# Reading side-chain changes in a minibinder against a DUF2188 protein

The target was a small protein containing a DUF2188 domain. Its binding site spanned a proline-containing loop, the faces of two helices and a stretch of β-sheet bordered by charged residues.

Target sequence: MTYFYSLSTSMGQPQQPQITEETIKIWKHLSEKKHWRIVQLPNGYFQTEHRDPQEEDKWYDVTRRETIKAAEAAIDGSVEHYQKKVDFLKGPKVVKTFK

Starting minibinder, 69 residues: QSLAQQIASMQYYFAQDEQFLLALAAAPEEEDDDPERARERAREREADARSAMRTFGELLRKAMERMMQ

Structure prediction before any mutation:
């Protein structure tokens, strides 16, 4: 029965791999809006892109939208996504207390 | 952590992020009451999904190369 308790304790939370430093660096990079841009394609669509963390002239395309407003909203969604991941790394924080 | 465990970890978290990007690409940006426009937007979302998959694959590969250096 000890094996069951040890395995259960070890597996009592969802198994998540340990996050690597390279993954953390990428999340921090993508969480900063300054690393994103919008370019207008010849067909008039607005493409969102993020910069490579190390290669200054390398950009990765992500979405294409009909309006610049929709393109910026897509960037904001991506930035928020990665900011939440970065914030989770900081551990628990108190958000409410009661008297 | 072994190099193999670190590679598996990166693949795991990149797959989660790819899922997010695919969902973002699929999200409608406006209501469609025109069937022709709806079909055009479906094609656009498919292209976005392919771009997101390609883009994240390249980023993952480069990150793994840095880690193996």

Binder helix 1 lay against the target loop around P17 and the helical surface bearing W27, H81 and K85. Binder helix 2 ran along the target strand from Y60 to R65. Every structure and every effect on binding described here came from computation, not from measurement. Each mutant was built on the current lead, initially the starting design, and compared with it.

## 1. Y13S

The Y13S mutant was expected to be a far weaker binder. In helix 1, the tyrosine had hydrogen-bonded to the backbone of target P17 and rested against P17, I19 and W27. Serine only grazed target I19, T23 and W27, and the hydrogen bonds from binder Q16 to target K85 and binder D17 to target W27 disappeared. Serine was probably too short to fill this space and support its neighbours.

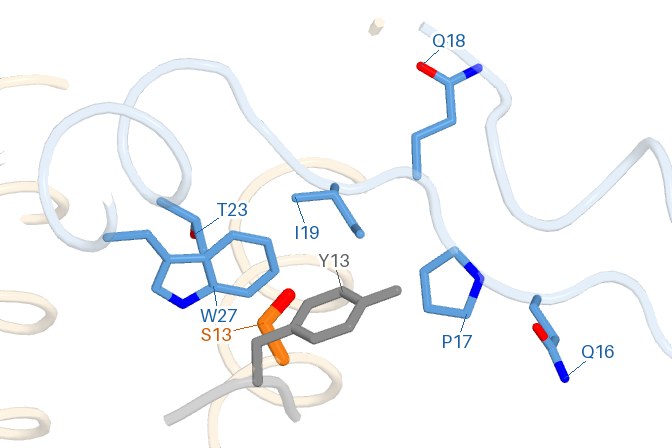
Y13S is shown with the old side chain in gray, the new one in orange and target residues, including P17, I19 and W27, in blue. Each close-up shows one of several predicted models, with close polar atoms joined by dashes; the description keeps to bonds found in a majority of the models.

## 2. T55H

With T55H, in helix 2, a stronger binder was predicted. Threonine had touched target Y60 and hydrogen-bonded to the backbone of D61. Histidine gave up that bond but lay against target H50, Y60 and V62, suggesting that wider coverage of the sheet was worth more. Elsewhere, binder L21 met target V62 and the backbone of binder A47 bonded to target R64, while binder L24 and E29 lost contacts. This mutant became the current lead.

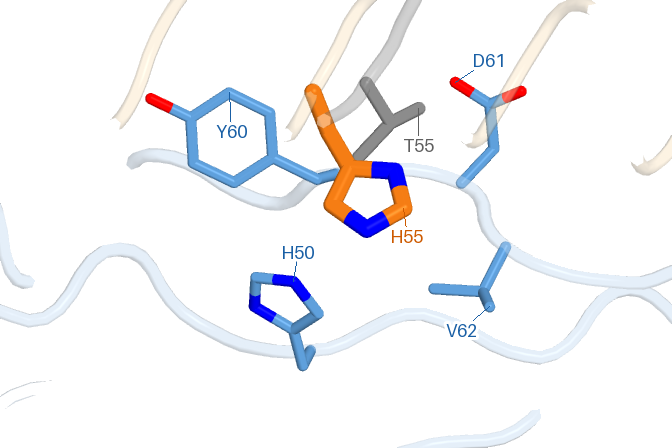
T55H is shown beside target H50, Y60, D61 and V62.

## 3. Y12L

Y12L was expected to make a much weaker binder. Leucine touched target P17 just as tyrosine had, so the direct contacts did not explain the size of the loss. Along helix 1, however, binder Y13, Q16 and F20 lost contacts with target P17, K85 and G77, respectively. The aromatic ring may have helped seat the whole helix.

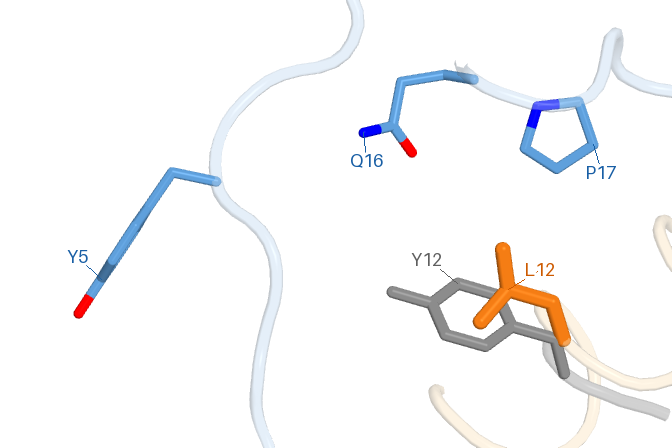
Y12L appears with target Y5, Q16 and P17.

## 4. Y13V

For Y13V, the prediction was a far weaker binder. The mutant could not be placed reliably on the target, leaving no new contacts to compare with those of tyrosine at target P17, I19 and W27. Valine is short and β-branched, so limited reach and a poorer fit in a helix were plausible causes.

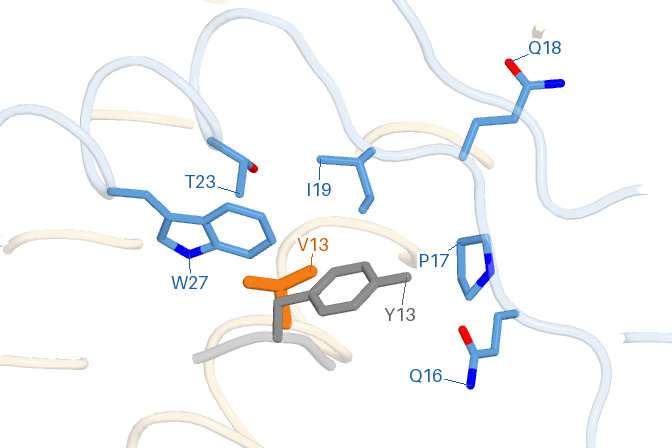
Y13V is drawn near target P17, I19, T23 and W27.

## 5. E44M

E44M gave what was expected to be a stronger binder. In helix 2, glutamate had touched target Y45, whereas methionine reached both Y45 and R64. Its flexible, nonpolar side chain probably suited the aromatic ring and the hydrocarbon stem of the arginine. Binder E40 and H55 also gained hydrogen bonds to target N43 and H50, respectively, although H55 left target V62. The mutant, carrying T55H+E44M, became the current lead.

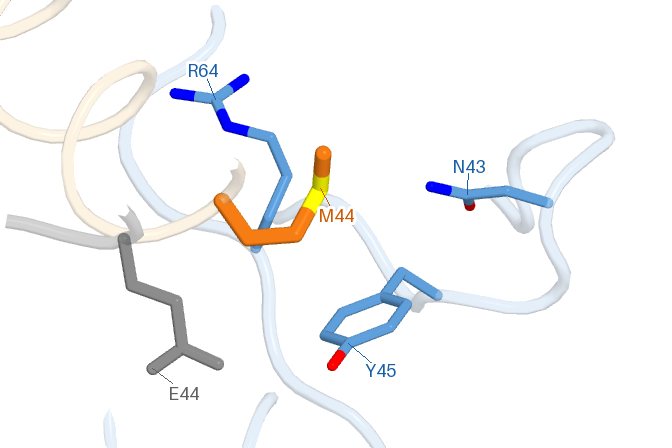
E44M is shown with target N43, Y45 and R64.

## 6. A38E

Predicted binding was about the same after A38E. Neither alanine nor glutamate made a lasting contact with the target from this helix 2 position, which probably explained why the added charge mattered little. The change was not kept.

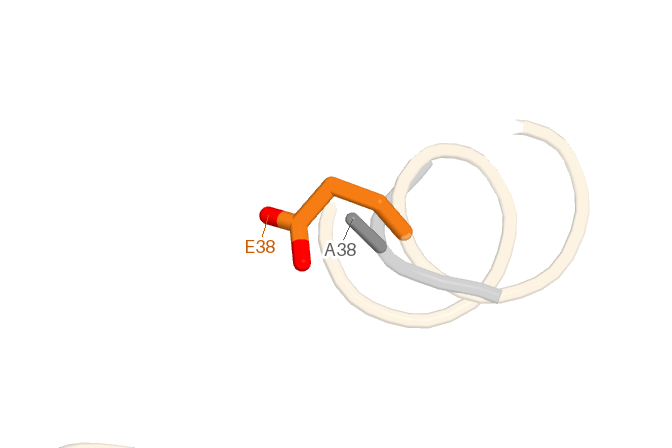
A38E is shown with no target residue near enough to draw.

## 7. M10Q

A weaker binder was expected from M10Q. Methionine in helix 1 had rested on target T20, while glutamine hydrogen-bonded to T20 and T23. Polar groups must shed water to form such bonds, and here the exchange may not have repaid the loss of nonpolar packing. Binder L59 also lost contact with target H50.

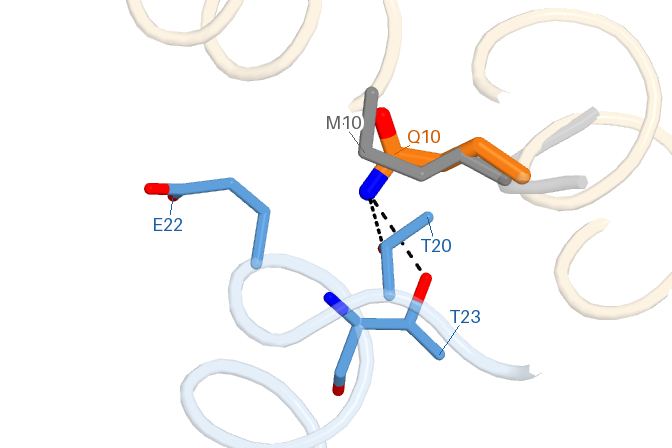
M10Q appears beside target T20, E22 and T23.

## 8. K62N

The K62N mutant was expected to bind about as well as the current lead, which stayed in place. Lysine, late in helix 2, had formed salt bridges with target D52 and E55. Asparagine instead hydrogen-bonded to target D52 and Y60. Either these bonds compensated, or the salt bridges to this loop had contributed little.

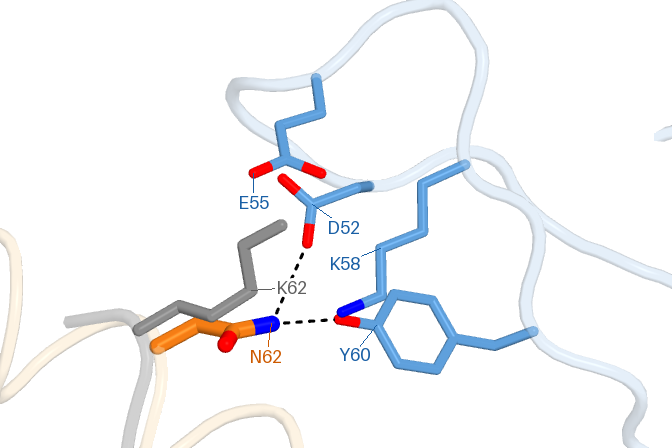
K62N is drawn with target D52, E55, K58 and Y60.

## 9. S51F

S51F was predicted to produce a far weaker binder. Serine in helix 2 had sat against target V62 and hydrogen-bonded to D61 and R64. Phenylalanine touched only target D61, and the backbone bond from binder A47 to target R64 was lost too. The ring could not replace the hydroxyl's bonds and was probably too bulky for this close approach of helix and strand.

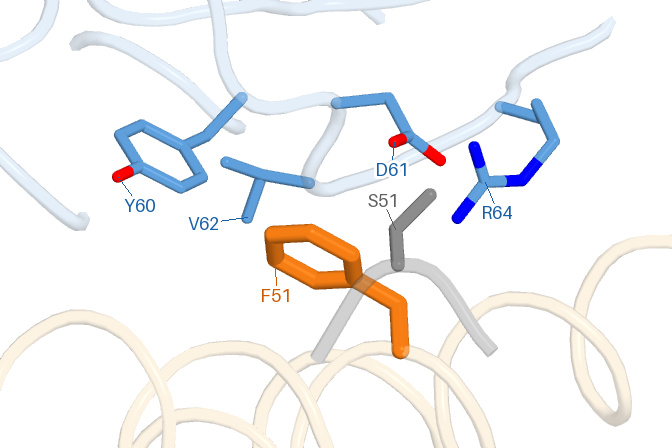
S51F is shown against target Y60, D61, V62 and R64.

## 10. R37E

Reversing a charge with R37E left expected binding essentially unchanged. Arginine, early in helix 2, had formed a salt bridge with target E66, while glutamate merely brushed target Y45. That peripheral ion pair seemed dispensable, but the change offered no clear gain and was not kept.

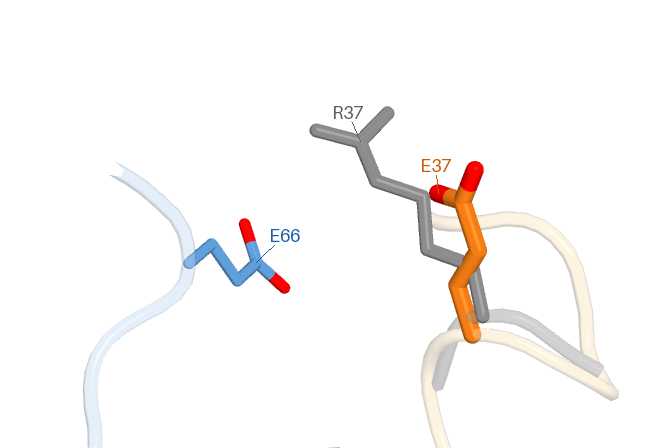
R37E appears with target E66.

## 11. A47L

A47L was expected to give neither a stronger nor a weaker binder, and was set aside. Both alanine and leucine touched target R64 and hydrogen-bonded to it through the binder backbone. Because that bond needs no particular side chain and leucine found no new partner, the extra bulk apparently added little.

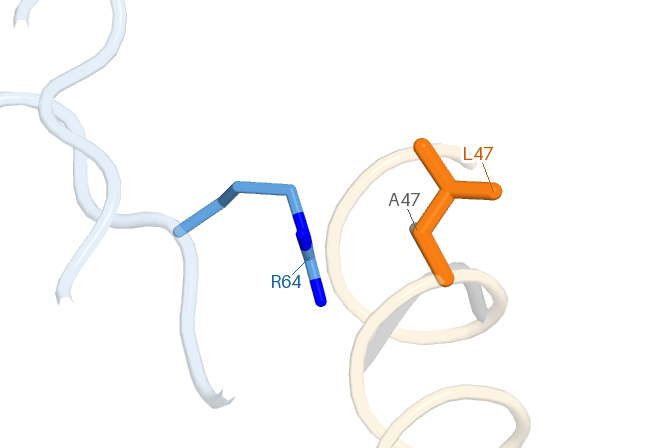
A47L is drawn next to target R64.

## 12. Y13Q

With Y13Q, predicted binding stayed close to that of the current lead. Glutamine lost the tyrosine's contacts with target P17 and I19 but settled against T23 and W27, which serine had only grazed. Together with the serine and valine results, this suggested that reaching the target helix mattered more than having an aromatic ring. Tyrosine was retained.

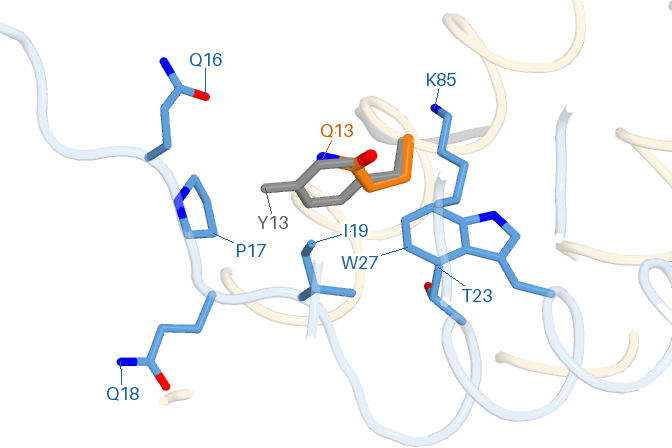
Y13Q is shown among target P17, I19, T23, W27 and K85.

## 13. K62H

A binder of similar strength was expected from K62H. Histidine gave up the lysine's salt bridges with target D52 and E55 and leaned on target K58, while binder R66 picked up a bridge to target D52. As with asparagine, other contacts seemed able to stand in for those of lysine. The current lead was unchanged.

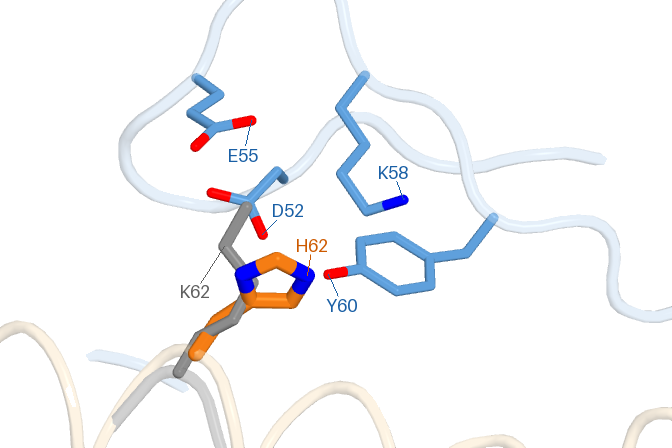
K62H appears near target D52, E55, K58 and Y60.

## 14. L59N

L59N made little difference to predicted binding and was not carried forward. Leucine in helix 2 had covered target H50 and Y60, whereas asparagine touched target I26. Binder H55 also traded its hydrogen bond with target H50 for one with Y82. This rearrangement may have offset the lost packing.

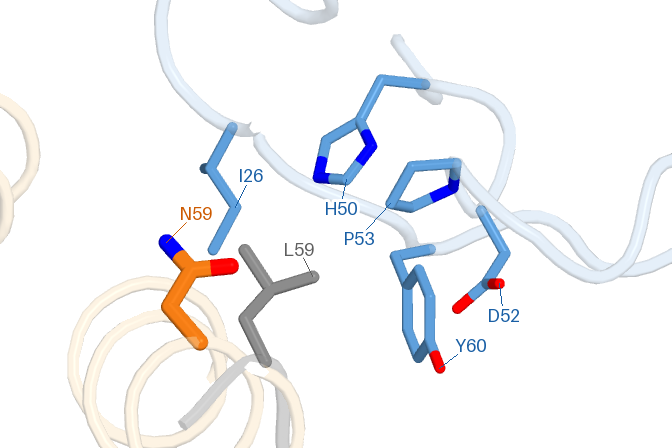
L59N is drawn with target I26, H50 and Y60.

## 15. H55M

The H55M mutant was expected to be a comparable binder. Histidine had hydrogen-bonded to target H50 and lain against H50 and Y60, while methionine contacted Y60 and V62. Covering the sheet with a medium-sized side chain therefore seemed sufficient, even without that bond. Histidine stayed in the current lead.

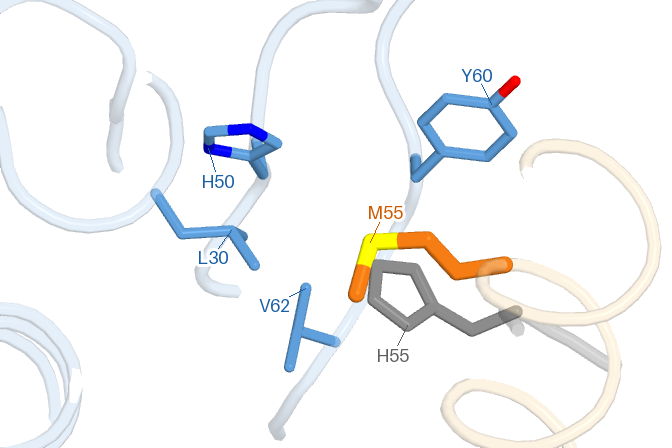
H55M is shown beside target L30, H50, Y60 and V62.

## 16. H55Y

H55Y was expected to yield a weaker binder. Tyrosine preserved the histidine's contacts with target H50 and Y60 and added L30, so its own contacts did not explain the decline. On helix 1, however, binder Q16 and D17 lost hydrogen bonds to target K85 and H81, respectively. Those bonds had also vanished with methionine at no clear cost, so the larger ring may simply have fitted less comfortably.

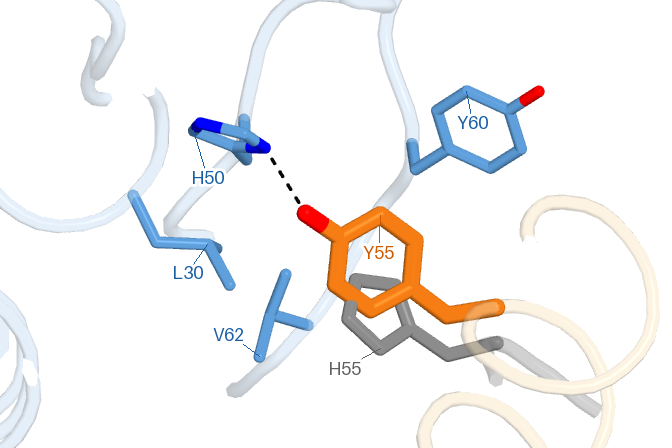
H55Y appears with target L30, H50, Y60 and V62.

## The final design and what the target favored

The best design carried T55H+E44M. It was expected to be a far stronger binder than the starting design, and its interface was modelled with confidence.

Final sequence: QSLAQQIASMQYYFAQDEQFLLALAAAPEEEDDDPERARERARMREADARSAMRHFGELLRKAMERMMQ

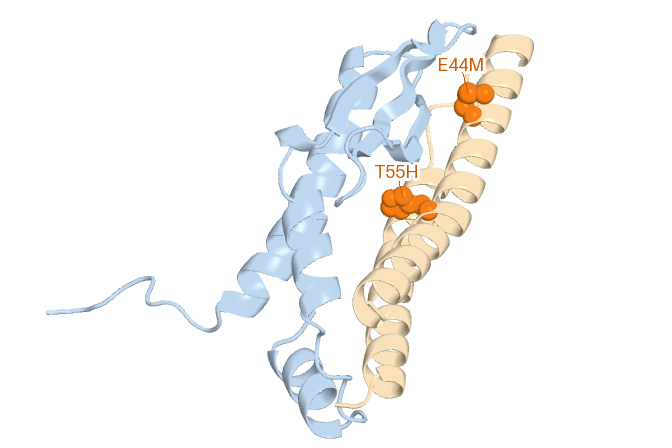
The final complex is shown with the target in pale blue, the binder in pale orange and the changed side chains, M44 and H55, as orange spheres.

On binder helix 1, the predictions favored nonpolar M10 against target T20, aromatic Y12 against target P17, and a side chain at position 13 long enough to reach target W27, either tyrosine or glutamine. Binder D17 and F20 engaged the target surface around H81, but their importance was not tested.

On binder helix 2, they favored methionine at 44 against target Y45 and R64, a small hydrogen-bonding serine at 51 beside target D61 and R64, and histidine or methionine at 55 over target Y60. Binder positions 37, 38, 47, 59 and 62 tolerated the changes tried, including those that removed salt bridges.

The predictions argued against glutamine at binder position 10, leucine at 12, short side chains at 13, and large aromatic rings at 51 or 55. Overall, they favored side chains sized to the local target surface more consistently than added hydrogen bonds or charge pairs.